Mutating a nanobody against a DUF5348 domain-containing protein

The target is a DUF5348 domain-containing protein from Virgibacillus siamensis.

Target sequence: MTEGVMTYEYDRDAWVVEINGYQYTLFCGESFELIVGQRNIPSRLELGENWYIVMEGNVPFDLRISNVYHIYI

Starting nanobody, numbered sequentially along the chain: EVQLQASGGGLVQAGGSLRLSCAASGRTEDIIRWAWFRQAPGKEREFVTAIQVYSSYKSYTDSVKGRFTISRDNAKNTVYLEMNSLKPEDTAVYYCATRNRSSDGYSAFNRNTRYWGQGTQVTVSS

Here is the predicted structure of the unmutated complex.
Amino acid sequence: MTEGVMTYEYDRDAWVVEINGYQYTLFCGESFELIVGQRNIPSRLELGENWYIVMEGNVPFDLRISNVYHIYI
Amino acid sequence: EVQLQASGGGLVQAGGSLRLSCAASGRTEDIIRWAWFRQAPGKEREFVTAIQVYSSYKSYTDSVKGRFTISRDNAKNTVYLEMNSLKPEDTAVYYCATRNRSSDGYSAFNRNTRYWGQGTQVTVSS
């Protein structure tokens, strides 16, 4: 697993992950770990009314398309 | 700069089927996502389903999974909602909506603009 930076691309309506200078598109249903402080939270990307993730324990969390998120994937 | 026209609503008995259509005109090349929402009397508008233009990924709210199917026809700039096994709780005004990329084209950080169509009534009797 590698640390990456997850950002939203408005023109494609997609989240992309930059890892070591390469960009990868993250698709709905794909899993990763959200980095919050020293915790790595198993999460899955989903789309509903808004972009959101489902964190461990079936906990939904809406993403802000202007935010940057740090993940392991 | 997008106009949306939804149609196909009506009265149907429980267990029946309906197909809704939503046709877009104007700057349809800017559409990045299509969606259906619904609003029952006295309730807030709720998300039903969406389809992404780039990936063709389809998302459904839990209460309609397995019963509703979204599809699109790019040549006609139209999306459809096929509703099967309808229940009285599906009774609502159904709205078509889009999210569009910014028309100025200058910034990847521009906000996506959402457009709404007029609603079409779906009534499911027991």
């Amino acid at each position: 697993m590698t640390e990456g930076v997850m950002t939203y691309e408005y023109d494609r309506d997609a989240w992309v992950v930059e890892i070591n200078g390469y960009q990868y598109t993250l698709f709905c249903g794909e899993s990763f770990e959200l980095i919050v402080g020293q915790r790595n939270i198993p999460s899955r990307l989903e789309l509903g009314e808004n972009w959101y993730i489902v964190m461990e324990g079936n906990v939904p969390f809406d993403l802000r398309i202007s935010n940057v998120y740090h993940i392991y994937i | 700069e997008v106009q949306l026209q939804a149609s196909g609503g009506g009265l149907v008995q429980a267990g029946g089927s309906l197909r809704l259509s939503c046709a877009a005109s104007g700057r349809t090349e800017d559409i990045i996502r299509w969606a259906w929402f619904r609003q029952a009397p006295g309730k807030e508008r709720e998300f039903v389903t969406a389809i992404q233009v780039y990936s063709s990924y389809k998302s459904y709210t839990d209460s309609v999974k397995g019963r509703f199917t979204i599809s699109r026809d790019n040549a006609k700039n139209t999306v459809y909602l096929e509703m099967n096994s309808l229940k009285p709780e599906d009774t609502a005004v159904y709205y078509c909506a889009t999210r569009n990329r910014s028309s100025d084209g200058y910034s990847a950080f521009n906000r996506n603009t959402r457009y709404w169509g007029q609603g079409t009534q779906v009534t499911v009797s027991s």

All structures here are computed, so every effect on binding is a prediction rather than a measurement.

The first variant is F109G/T113Y, both in the binder's CDR3 loop. F109 only grazes target Y10, and T113 makes no lasting contact. The predicted interaction gains strength over the starting design, and this variant becomes the running best. G109 has no steady partner, but Y113 packs against target E49 and hydrogen-bonds to its backbone. The pose shifts: binder R33 also reaches that backbone and R101 forms a salt bridge with target D11, while N112 and R114 lose hydrogen bonds. Tyrosine's longer reach plausibly helps, though the two mutations are not separated.

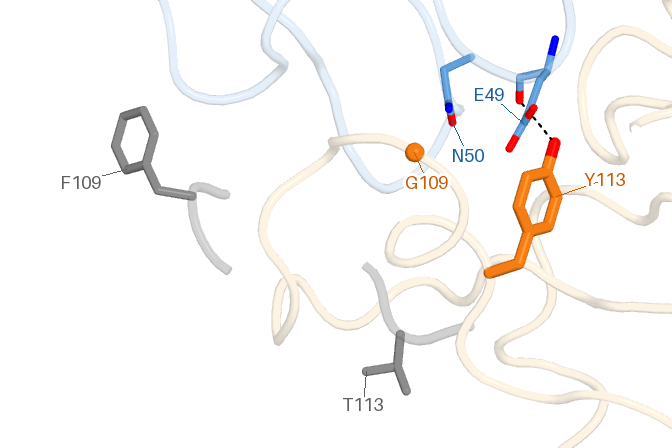
T113Y/F109G near target E49 and N50, with the old binder laid onto the new pose, old side chains gray, new ones orange and target residues blue. Throughout, dashed lines are the polar contacts of just the one model drawn; some don't hold up in repeat predictions, and the text doesn't count them.

Next comes R33K/S102L/G109A. R33, in CDR1, links two parts of the target through a salt bridge with D13 and a hydrogen bond to the E49 backbone. In CDR3, S102 brushes target Y10 and G109 is free. This variant loses much of its predicted affinity. K33 keeps the salt bridge but loses the hydrogen bond, and the pose shifts. The backbone of L102 bonds to target D11, and A109 grazes target I65. Lysine probably cannot serve two partners as arginine's broad guanidinium group does.

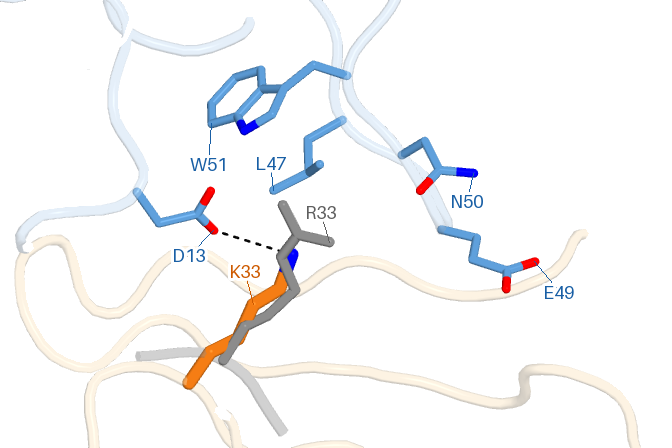
R33K among target D13, L47, E49, N50 and W51.

Y54S/R101S/N112S replaces a CDR2 tyrosine resting on target R12, the arginine paired with target D11, and an asparagine skimming target N50. If tested, it should bind about level with the running best, which stays unchanged. S101 gives up the salt bridge, but S54 hydrogen-bonds to the R12 backbone and S112 to N50. The new bonds may offset the losses.

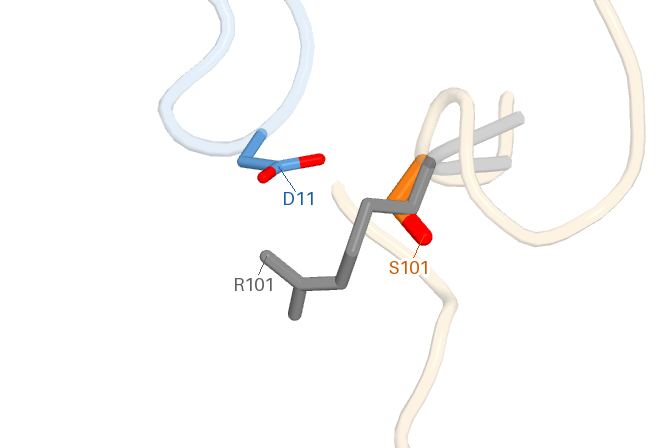
R101S beside target D11.

Y54N/G109A again changes the ring on target R12, along with the contact-free glycine. With it applied, binding is presumably reduced. N54 bonds to the R12 backbone, and A109 barely reaches target I65. The lost aromatic packing may go uncompensated here, but serine made the same bond in a variant that held level, so the contacts give no full explanation.

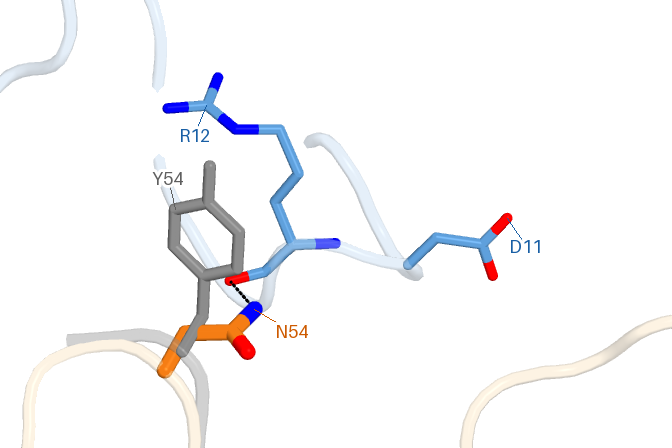
Y54N beside target D11 and R12.

R33Y/R99M changes the arginine spanning target D13 and E49, plus a CDR3 arginine lying loosely near target Y8, Y10, D13 and I65. What follows for predicted binding is severe impairment. No reliable pose emerges, so new contacts cannot be read. Removing two positive charges from an acidic surface is a plausible cause.

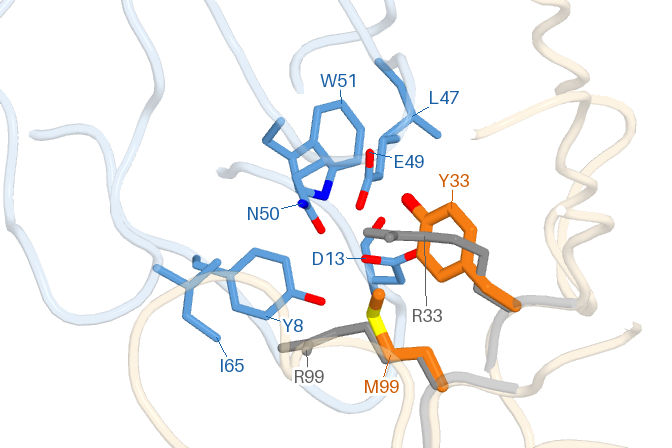
R33Y/R99M laid onto the earlier design's pose, near target Y8, D13, E49 and I65.

In S107R/Y113F, the CDR3 serine has no stable partner, while the tyrosine holds target E49. The models suggest that this pair leaves affinity lower. Neither R107 nor F113 settles against the target. Phenylalanine lacks only the hydroxyl, so that group's hydrogen bond likely keeps the ring in place.

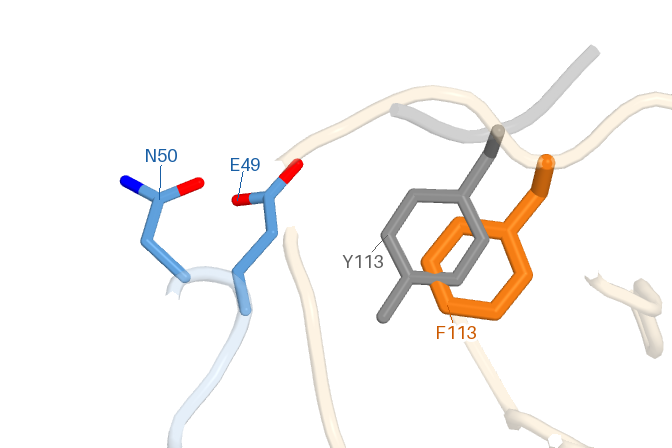
Y113F near target E49 and N50.

R33P/R99I/N112Q removes the link to target D13 and E49, the loosely placed R99, and the light touch on target N50. The modeled interaction loses a great deal of strength against the running best, and the binder finds no convincing placement. Proline offers neither charge nor a hydrogen-bond donor and may also distort the backbone.

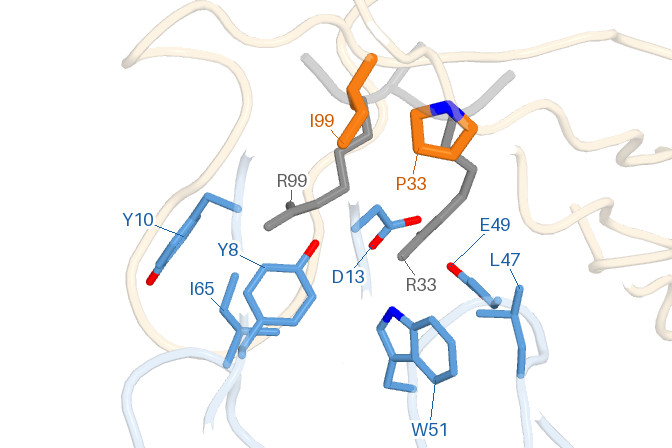
R33P/R99I near target Y8, Y10, D13, E49 and I65.

R33P/Y54R/R101K alters the binder's contacts with target D13 and E49, R12, and D11, respectively. The variant's predicted affinity falls sharply, again without a trustworthy pose. R99 is intact this time, which points toward R33 as the shared problem, although an arginine at 54 could also repel target R12.

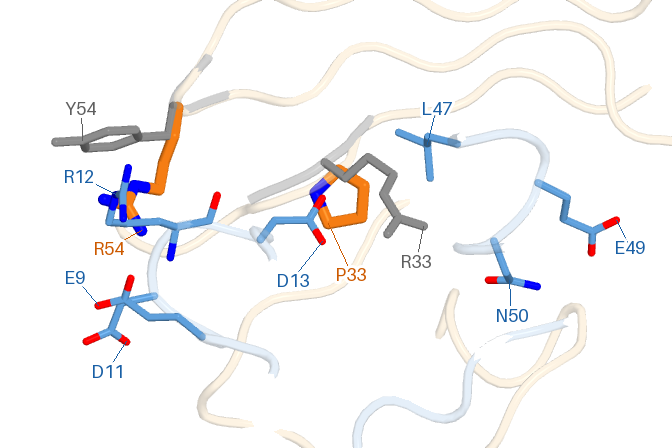
R33P/Y54R laid onto the earlier design's pose, near target D11, R12, D13 and E49.

Y106W/G109K changes two CDR3 residues with no steady hold on the target. It should come out roughly level with the running best, and it is not carried forward. Neither new side chain engages the target, which probably explains why the added bulk and charge matter so little.

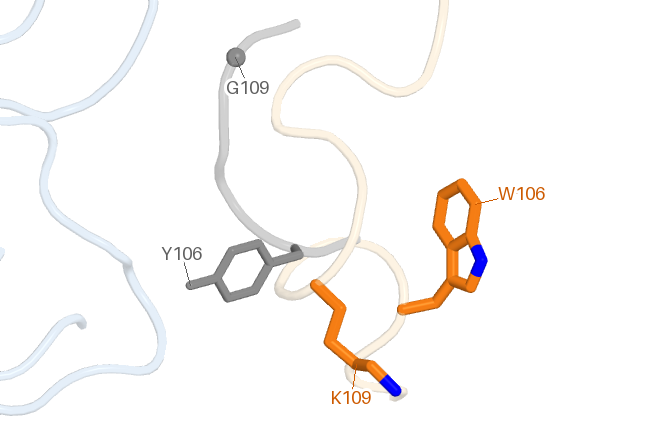
G109K/Y106W, with the old binder laid onto the new pose and no target residue close enough to draw.

R99F/Y106G/N112L also lies in CDR3. R99 lightly touches target Y8, Y10, D13 and I65, Y106 has no partner, and N112 skims target N50. With these mutations, predicted binding is enhanced, and all three enter the running best. F99 packs against target Y10 and I65, L112 against N50 and I65, and G106 just reaches Y10. Binder I32 gains packing on Y10 too. Nonpolar side chains seem to cover this hydrophobic patch better than the polar ones did, though no single mutation can take the credit.

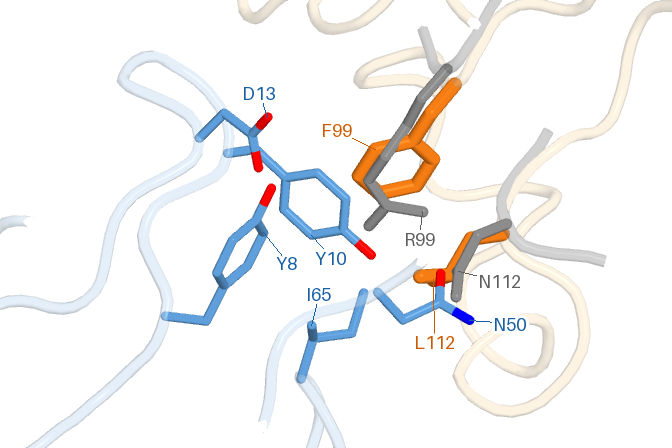
R99F/N112L among target Y8, Y10, D13, N50 and I65.

S59G/Y113D changes a CDR2 serine now bonded to the backbone of target G48, and the tyrosine on target E49. The computed result is a large impairment of binding. G59 only brushes target L47, D113 makes no lasting contact, and the pose moves. Binder R114 gains a salt bridge with E49, but R33 loses its bond to that residue's backbone. Aspartate is probably too short to replace tyrosine, and its charge suits E49 poorly.

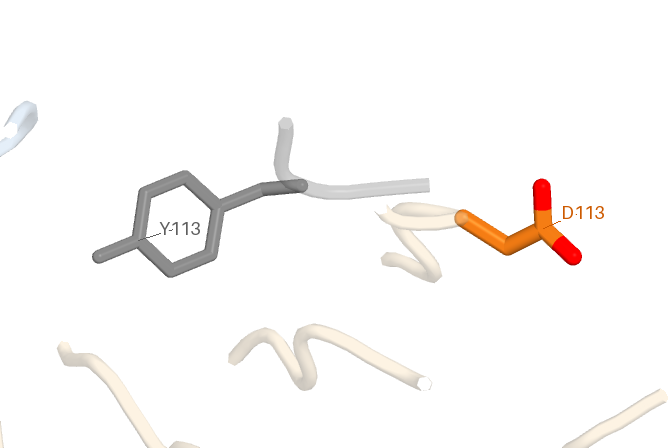
Y113D, with the old binder laid onto the new pose and no target residue close enough to draw.

R33N/F99M/G105W replaces the arginine holding target D13 and E49, the ring on target Y10 and I65, and a CDR3 glycine grazing Y10. It would seem to leave predicted affinity far lower, with no dependable pose. Asparagine is short and neutral, so it is unlikely to do arginine's job, and tryptophan could add crowding.

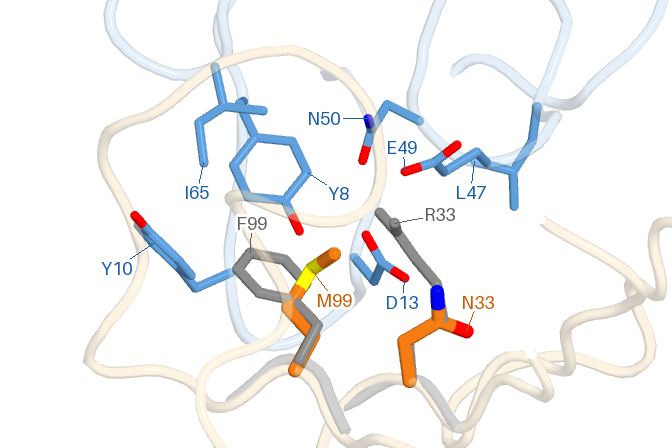
R33N/F99M laid onto the earlier design's pose, near target Y10, D13, E49 and I65.

R33H/Y54Q/Y113F changes both residues bonded to the backbone of target E49, as well as the ring on target R12. The predicted interaction is much weaker than that of the running best, and its geometry is uncertain. Histidine is short and mostly uncharged, and phenylalanine has no hydroxyl, so the D13 salt bridge and both E49 bonds are likely lost.

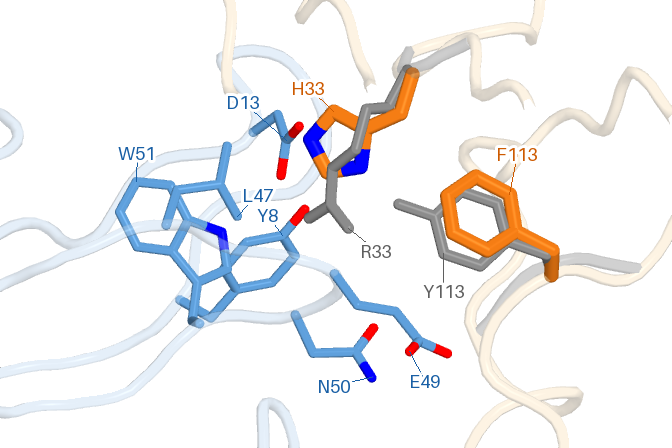
R33H/Y113F laid onto the earlier design's pose, near target D13, L47, E49 and N50.

In Y54N/Y57F/L112I, Y54 rests on target R12, its CDR2 neighbor Y57 on target C28 and L47, and L112 on target N50 and I65. This variant is expected to lose affinity heavily. F57 keeps the tyrosine's packing, but N54 trades R12 for a bond to the target D11 backbone, and I112 only skims its partners. Isoleucine branches nearer the backbone than leucine and may fit less well, compounding the loss of the ring at 54.

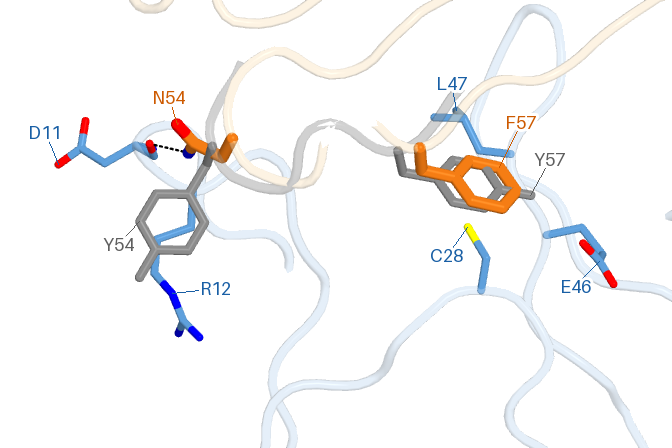
Y57F/Y54N near target D11, R12, C28, E46 and L47.

I32M/Y57T changes a CDR1 isoleucine packed against target Y10 and D13, and the tyrosine covering target C28 and L47. If tested, it should bind far less well than the running best. M32 lies against target D11 instead, and the smaller T57 reaches only C28. Despite some new packing elsewhere, F99 loses target I65 and L112 loses target N50, suggesting that the disturbance spreads to the hydrophobic patch.

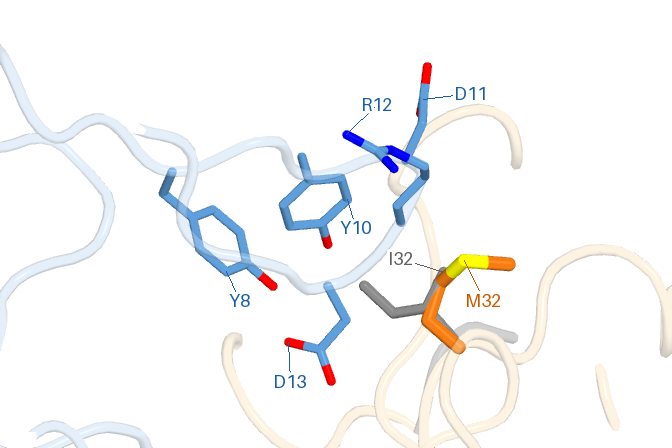
I32M among target Y8, Y10, D11, R12 and D13.

Y54E/F99R puts charges in place of the rings on target R12 and on target Y10 and I65. Binding is presumably reduced. E54 forms a salt bridge with R12, while R99 forms one with target D13, hydrogen-bonds to Y8 and packs against Y8 and Y10. However, position 99 no longer covers I65, and R101 loses its salt bridge with target D11. Charged groups must shed water to pair, so they may gain less than the rings did.

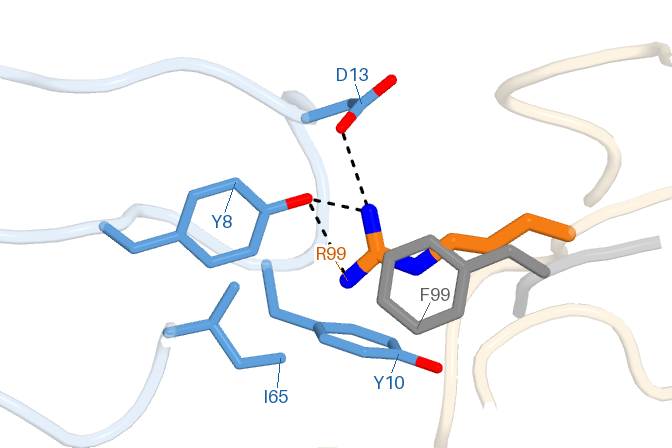
F99R among target Y8, Y10, D13 and I65.

I32V/S59D/R101Q changes the packing on target Y10 and D13, the bond to the target G48 backbone, and an arginine that lies on Y10 and pairs with target D11. What follows is a steep drop in predicted binding. V32 touches only D13, Q101 rests on D11 without a salt bridge, and D59 packs on target L47 and G48. The pose shifts, and F99 also leaves Y10. Uncovering Y10 and making the binder more negative probably both contribute.

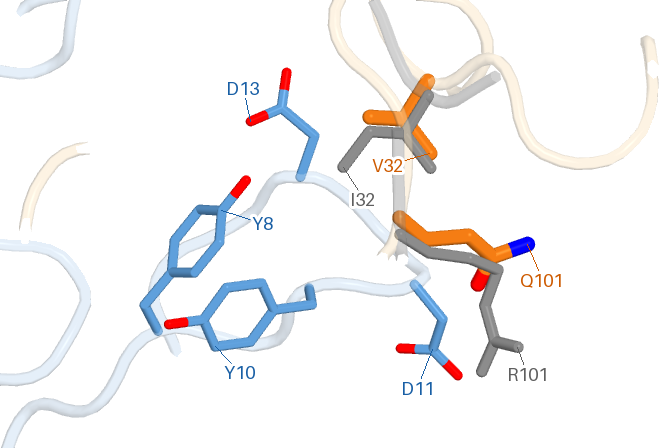
I32V/R101Q near target Y8, Y10, D11 and D13.

The best design overall carries R99F/Y106G/F109G/N112L/T113Y. It has a confidently modeled interface and is predicted to bind far better than the starting nanobody.

Final sequence: EVQLQASGGGLVQAGGSLRLSCAASGRTEDIIRWAWFRQAPGKEREFVTAIQVYSSYKSYTDSVKGRFTISRDNAKNTVYLEMNSLKPEDTAVYYCATFNRSSDGGSAGNRLYRYWGQGTQVTVSS

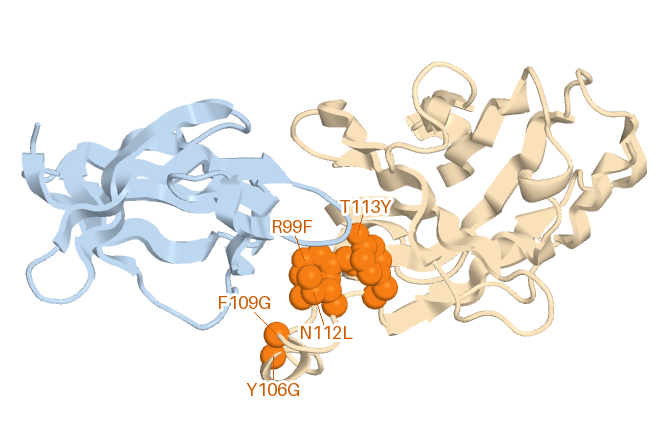
The final complex, with the target pale blue, the binder pale orange and side chains that differ from the start shown as orange spheres.

The predictions favor a binder with arginine at 33, spanning target D13 and the E49 backbone. Every variant replacing it fares far worse, although each carries other mutations. They also favor tyrosine at 113, with its hydroxyl available to that same backbone. Binder Q52 and S59 supply further hydrogen bonds, and framework F37 and F47 pack against target E49.

Around target Y10, N50 and I65, the models prefer well-fitted nonpolar side chains: isoleucine at 32, phenylalanine at 99 and leucine at 112. An aromatic ring at 57 suits target C28 and L47. Y54 on target R12 and R101 on target D11 are worth keeping, though one variant replaces both at no predicted net cost. Extra bulk at 106 and 109 brings no evident gain. The predictions disfavor acidic residues near target E49, shorter side chains at the packing positions, and trading aromatic packing for salt bridges.